# Redesigning a nanobody against a carrier domain-containing protein

The target was a carrier domain-containing protein from Candidatus Gottesmanbacteria.

Target sequence: MNNLGSIKNIISEQFGVSDNIIEPDAKLASDLNLTQLEIIDILTILSRKLKFALPDNIDIESIKSVSDIQNLIEENSEDL

Starting nanobody, numbered sequentially along the chain: QVQLVESGGGLVQAGGSLRLSCAASGSISGIIVKGWYRQAPGKERELVAAITTDDGKFYADSVKGRFTISRDNAKNTVYLQMNSLKPEDTAVYYCNFLQSLRLPGTKVYFLYWGKGTPVTVSS

Backbone model:
Amino acid sequence: MNNLGSIKNIISEQFGVSDNIIEPDAKLASDLNLTQLEIIDILTILSRKLKFALPDNIDIESIKSVSDIQNLIEENSEDL
Amino acid sequence: QVQLVESGGGLVQAGGSLRLSCAASGSISGIIVKGWYRQAPGKERELVAAITTDDGKFYADSVKGRFTISRDNAKNTVYLQMNSLKPEDTAVYYCNFLQSLRLPGTKVYFLYWGKGTPVTVSS
């Protein structure tokens, strides 16, 4: 399952981040200039588009990189 | 512009409760995420809780089960109910709102901060 394309699309379209720097190891704050509230908006949009349920008690401090978003999606998706 | 005003802070004994309020005024259209941050002396400001327009709720691990974020859209107000308070919850608490304004072919984002409300939890 490859969700990187959806993540890149949302971040680049909604926040004006260059597509080529949105890689799994990119840090959301330091590399992509995203604030925690913007990260929350990204997760909300992804949950709706990819039809997975956000866990009730997400610790936003644990979501620091693009790969952390990928893992969150995989851990909470029933699609194979 | 959006103005944010916090209230409800104060001095409370450990184990006690406080309810913080953040009232928004001004050009409030397009506010999509509302958050509470705190900053203890000598520490960085940290996100405590956030709520989205879809009623999604996010909490710092240190406050889960003790703090509850809620909103009243008619009053443009967000609340933080803080229960089972501990001395380590002592901080200045700030509300922080994310506004998204849609322009042709793009979006513009603004962040707004309140001035803060101090909370002291005595042991």

All structures and outcomes described here were computed predictions, and none was measured experimentally.

## Trial 1

A50T+F97H+Y109H altered three nanobody residues. Ala50 in CDR2 had grazed target Leu37 and Ile40; in CDR3, Phe97 had grazed Leu37 and Tyr109 had rested against target Phe15.

The calculation strongly disfavored the variant, leaving the starting design as the incumbent, or best so far. No reliable pose emerged. Added polarity near hydrophobic target residues was one possible cause.

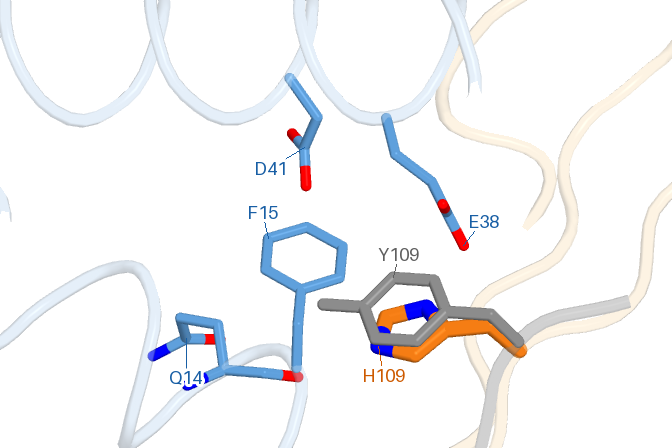
Y109H overlaid on the earlier pose, with the old side chain gray, the new one orange, and target Gln14, Phe15, Glu38 and Asp41 blue. In every panel, a dashed line is a polar contact in that particular model; the text goes by what most predictions agree on, which may be fewer bonds.

## Trial 2

T52V+Y59I+N96T replaced CDR2's Thr52, marginally touching target Ile40 and Thr44, and Tyr59, marginally touching target Ile58 and Asp59. Asn96 in CDR3 had leaned on target Leu37.

The result was expected to be a weaker binder. Val52 remained peripheral and Ile59 met target Asn57, but Thr96 only brushed Leu37, and nanobody Leu111 lost target Thr35. Looser packing around Leu37 may have outweighed the gain.

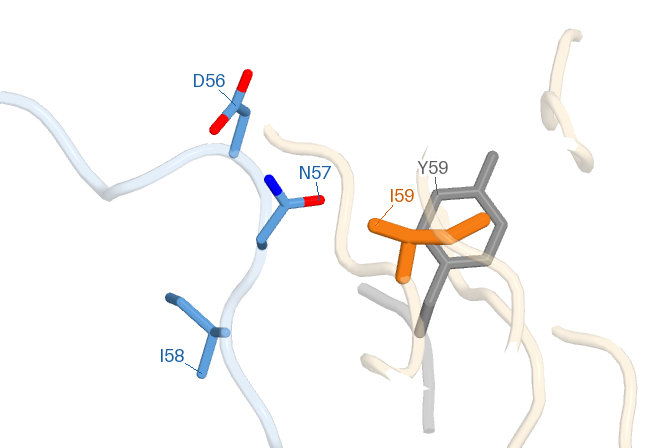
Y59I beside target Asp56, Asn57 and Ile58.

## Trial 3

G35S+Y109F enlarged CDR1's Gly35, which had skimmed target Leu37, and removed the hydroxyl from Tyr109, the partner of target Phe15.

The pair was expected to hurt and was discarded. Without a dependable pose, crowding at position 35 could not be distinguished from loss of the hydroxyl.

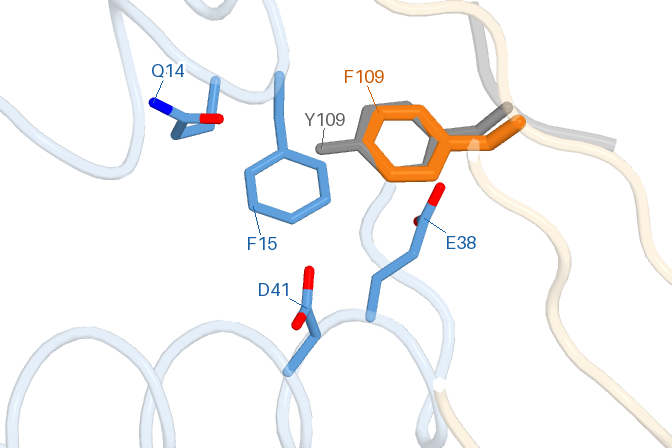
Y109F near target Phe15 and Asp41.

## Trial 4

G35T+F58V+K107T changed Gly35 beside target Leu37, CDR2's Phe58 against target Ile40 and Ile58, and CDR3's Lys107, hydrogen-bonded to target Gln14.

A much weaker binder was expected, and its placement was uncertain. Valine may have been too small for the hydrophobic patch, though the other replacements could equally have been responsible.

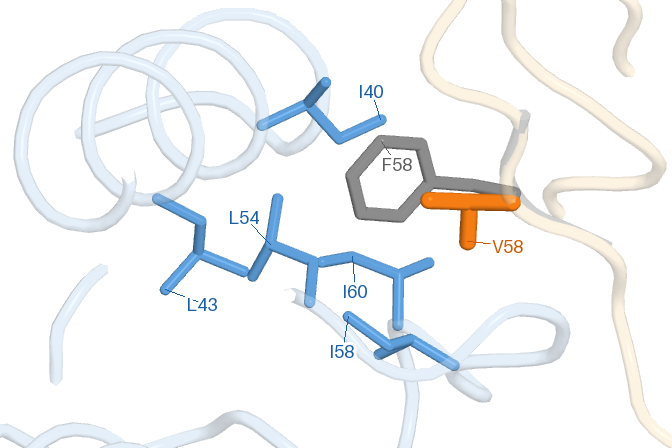
F58V overlaid on the earlier pose, near target Ile40, Ile58 and Ile60.

## Trial 5

F58S+F97L+L98Y removed the rings lying against target Ile40 and Ile58 (Phe58) and near Leu37 (Phe97). It also enlarged CDR3's Leu98, which had contacted target Leu37 and Glu38.

These replacements were expected to hurt greatly. No convincing complex formed in the model, perhaps because small, polar serine could not cover the target's isoleucines.

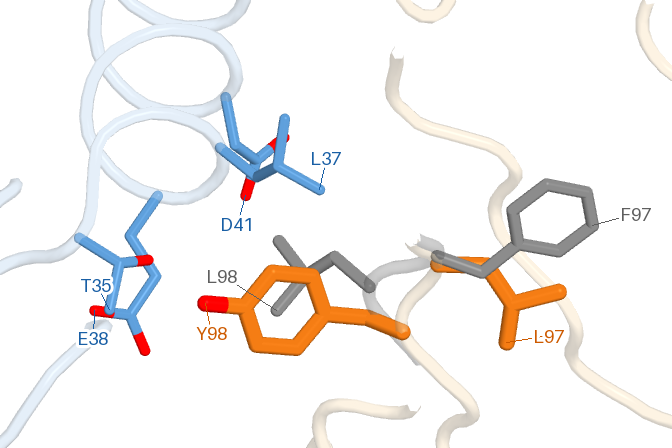
L98Y+F97L overlaid on the earlier pose, near target Leu37 and Glu38.

## Trial 6

F58I+K107S+Y109F kept position 58 hydrophobic against target Ile40 and Ile58, shortened the lysine bonded to target Gln14, and preserved a ring beside target Phe15.

The combination was heavily disfavored by the calculation and had no trustworthy pose. Both CDR3 replacements removed hydrogen-bonding groups, a possible but untested explanation.

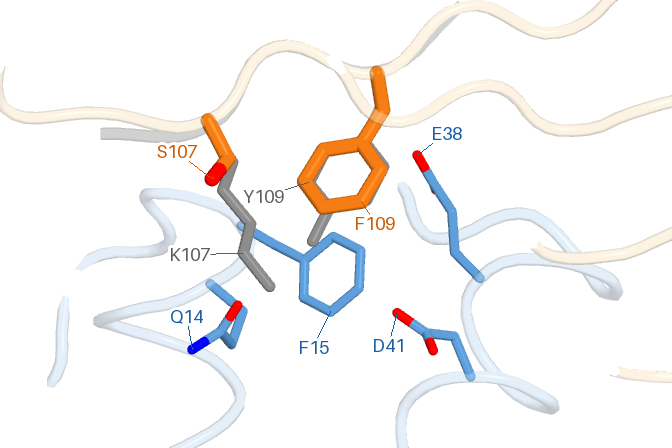
Y109F+K107S overlaid on the earlier pose, near target Gln14 and Phe15.

## Trial 7

I32K+G35W+Y109I replaced CDR1's Ile32, which had lain against target Asp41, along with Gly35 near target Leu37 and Tyr109 on target Phe15.

This variant was expected to be a far weaker binder and could not be placed reliably. Lysine might have suited the aspartate, but tryptophan plausibly needed more room than glycine had left.

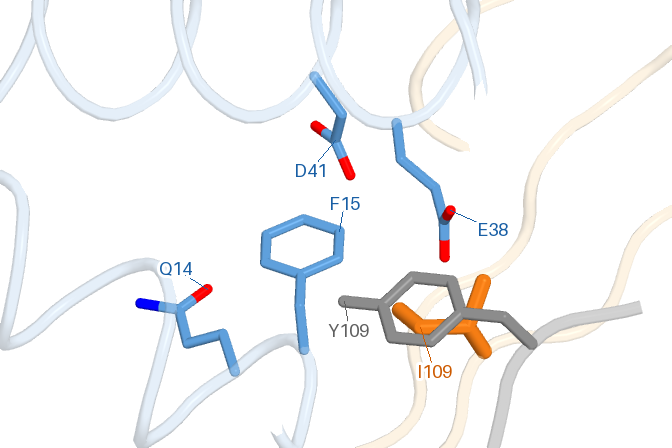
Y109I near target Phe15 and Asp41.

## Trial 8

F58D+K107E introduced acids where Phe58 had covered target Ile40 and Ile58 and where Lys107 had bonded to target Gln14.

The calculation disfavored the pair by a wide margin, yielding no credible pose. Burying aspartate among isoleucines would probably have been costly, although neither replacement was tested alone.

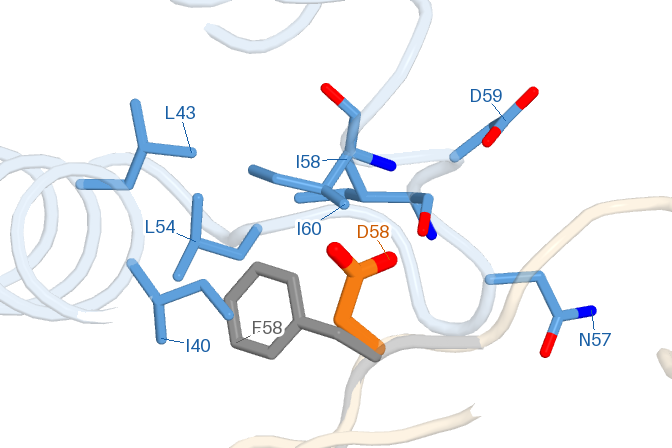
F58D overlaid on the earlier pose, near target Ile40, Ile58 and Ile60.

## Trial 9

F97I+L98D changed CDR3 neighbors: Phe97, at the fringe of target Leu37, and Leu98, against target Leu37 and Glu38.

The change was expected to hurt severely, and the pose was unresolved. Aspartate offered little hydrophobic surface and may have been repelled by target Glu38 and Asp41.

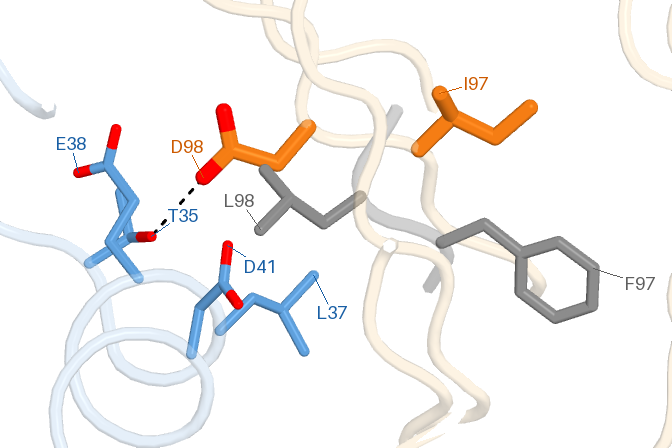
L98D+F97I near target Leu37, Glu38 and Asp41.

## Trial 10

V33A+D54E+F97M trimmed CDR1's Val33, seated on target Leu37 and Ile40. It also replaced CDR2's Asp54 and CDR3's Phe97, in glancing contact with target Thr44 and Leu37, respectively.

Again a much weaker binder was expected, with no settled pose. Alanine may have left a gap, but every Phe97 replacement had also accompanied a large predicted loss.

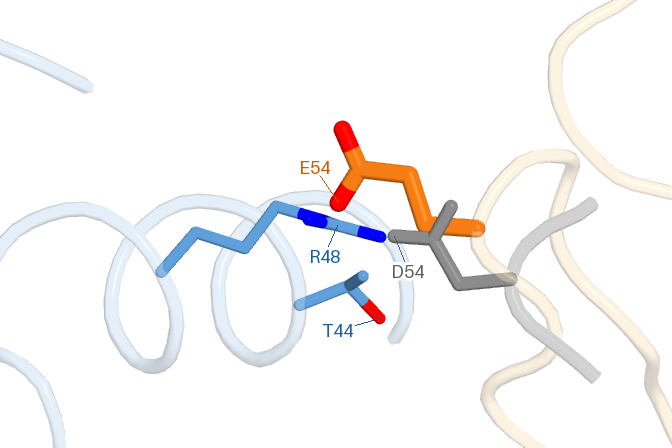
D54E near target Thr44 and Arg48.

## Trial 11

Y59W+Y109R exchanged two nanobody tyrosines, one skirting target Ile58 and Asp59, the other resting on target Phe15.

The calculation favored this variant, which became the incumbent. Trp59 lay against target Asn57, hydrogen-bonded to it, and formed a backbone-to-backbone bond with target Ile58. Arg109 retained Phe15 while adding a hydrogen bond to the target Gln14 backbone and a salt bridge to Asp41. Nanobody Val33 also reached Asp41, whereas Lys64 lost its bond to Asn57.

Arginine's long, positively tipped side chain probably suited a site with both aromatic and acidic neighbors, but the credit belonged to the pair.

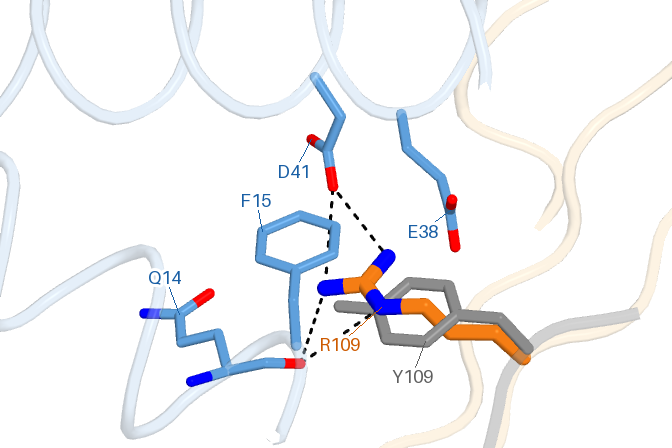
Y109R near target Gln14, Phe15 and Asp41.

## Trial 12

S100P+K107E altered CDR3 at Ser100, which had no lasting target contact, and Lys107, still bonded to target Gln14.

The pair was expected to hurt, so the incumbent stayed. Pro100 found no steady partner, and Glu107 scarcely reached Gln14. Nanobody Phe58 and Trp59 gained contact with target Ile60, but framework Tyr37 lost its hydrogen bond to target Gln36. The lost bonds, or proline's constraint on the loop, may have explained the decline.

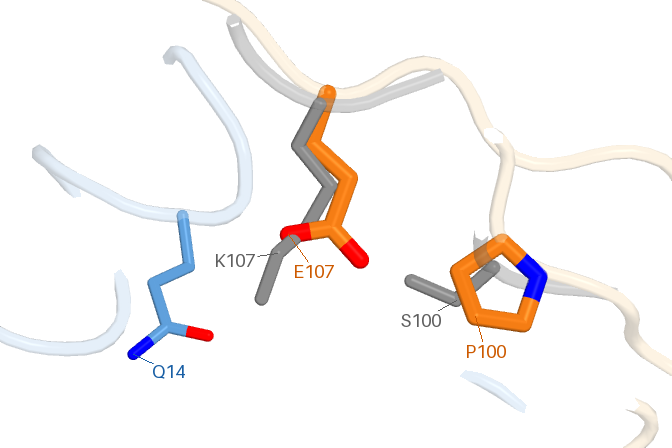
K107E+S100P with target Gln14.

## Trial 13

V33E+F58K+R109Y placed charges at Val33, against target Leu37, Ile40 and Asp41, and Phe58, against target Ile40 and Ile58. It also reverted Arg109, the partner of target Gln14, Phe15 and Asp41.

The calculation sharply disfavored this design and gave no reliable pose. Charging hydrophobic contacts while removing a salt bridge probably compounded the cost.

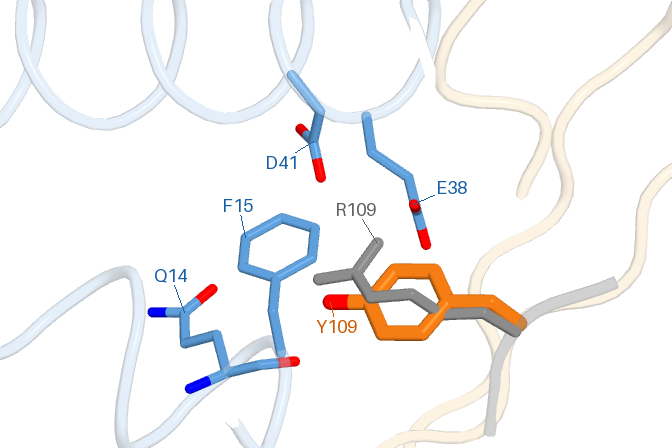
R109Y overlaid on the earlier pose, near target Gln14, Phe15 and Asp41.

## Trial 14

F58I+K107E+L111Y replaced Phe58 on target Ile40 and Ile58, Lys107 at target Gln14, and CDR3's Leu111 on target Leu37.

This design was expected to be a much stronger binder and became the incumbent. Its pose shifted. Nanobody Ile58 touched target Ile40, Ile58 and Ile60; Glu107 formed a salt bridge with target Arg48; and Tyr111 kept Leu37 while hydrogen-bonding to target Asp41. Framework Tyr37 and Leu47 gained contacts as CDR1's Ile32 and Val33 lost some.

F58I and K107E had each appeared in disfavored combinations, so their value probably depended on context, perhaps the shifted pose. No single replacement could be credited.

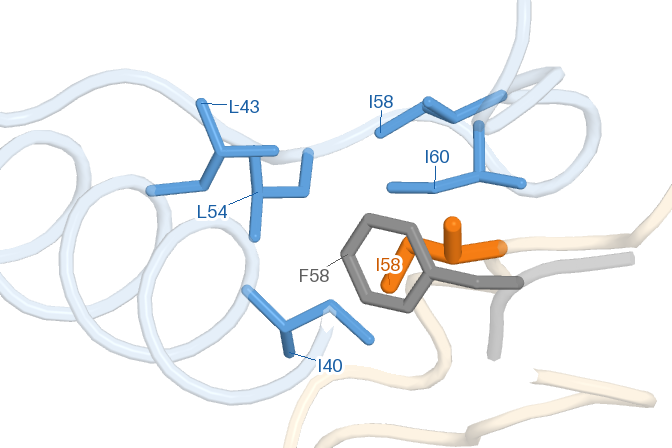
F58I near target Ile40, Ile58 and Ile60.

## Trial 15

I58K+L98Y+R109Y changed nanobody Ile58 among the target's isoleucines, Leu98, now against target Asp41, and Arg109. The arginine had bridged to Asp41, touched target Ile45 and hydrogen-bonded to Thr44, despite lying near the positive Arg48.

The replacements were expected to hurt badly, and no secure pose was found. A charge in the hydrophobic patch and a missing salt bridge were plausible causes.

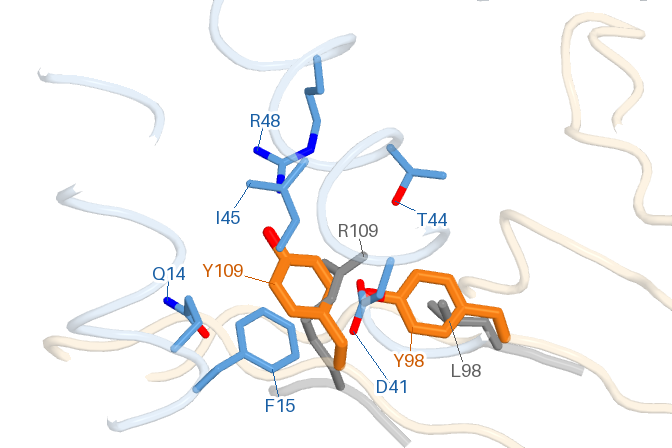
R109Y+L98Y overlaid on the earlier pose, near target Asp41, Thr44, Ile45 and Arg48.

## Trial 16

I58L+R109L+Y111F swapped nanobody Ile58, on the target's isoleucines, for its isomer. It also removed the polar groups through which Arg109 had held target Asp41 and Thr44, and Tyr111 had held Asp41.

The variant was strongly disfavored by the calculation and lacked a dependable pose. Hydrophobic bulk apparently could not substitute for those bonds, although leucine's shape at position 58 may also have mattered.

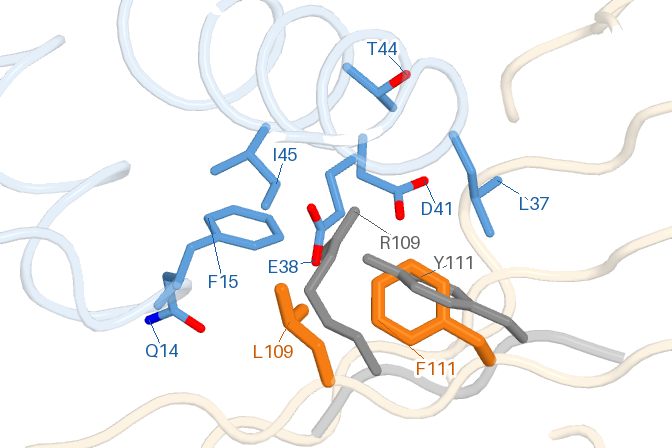
R109L+Y111F near target Leu37, Asp41, Thr44 and Ile45.

## The final design and the target's preferences

The best design came from trial 14 and carried F58I+Y59W+K107E+Y109R+L111Y. It was expected to be a far stronger binder than the start, with a confidently modelled interface.

Final sequence: QVQLVESGGGLVQAGGSLRLSCAASGSISGIIVKGWYRQAPGKERELVAAITTDDGKIWADSVKGRFTISRDNAKNTVYLQMNSLKPEDTAVYYCNFLQSLRLPGTEVRFYYWGKGTPVTVSS

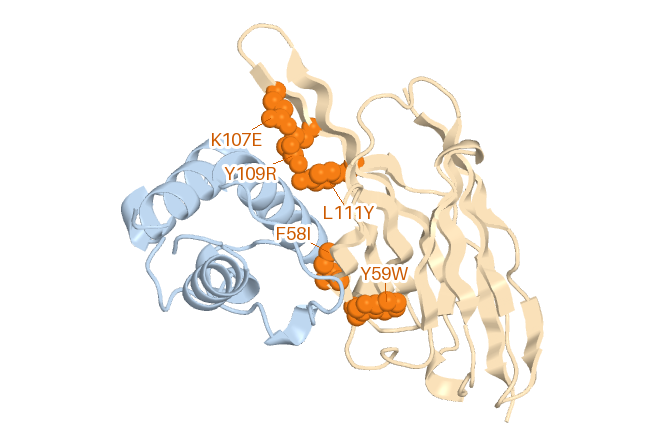
The final complex, with the target pale blue, the nanobody pale orange, and side chains differing from the start as orange spheres.

The predictions favored hydrophobic cover for target Leu37, Ile40, Ile58 and Ile60, supplied by nanobody Val33, Tyr37, Leu47, Ile58 and Trp113. Alongside, nanobody Lys57 and Trp59 made backbone hydrogen bonds with the target stretch from Pro55 to Ile60. In CDR3, the predictions favored arginine at 109 and tyrosine at 111 as partners for target Asp41, with glutamate at 107 when it could reach target Arg48.

The calculation disfavored combinations that put charges at nanobody positions 33 or 58, enlarged Gly35, replaced Phe97 or Leu98, or stripped Asp41 of its polar partners. Because replacements always came in groups, these preferences applied more firmly to combinations than to individual residues.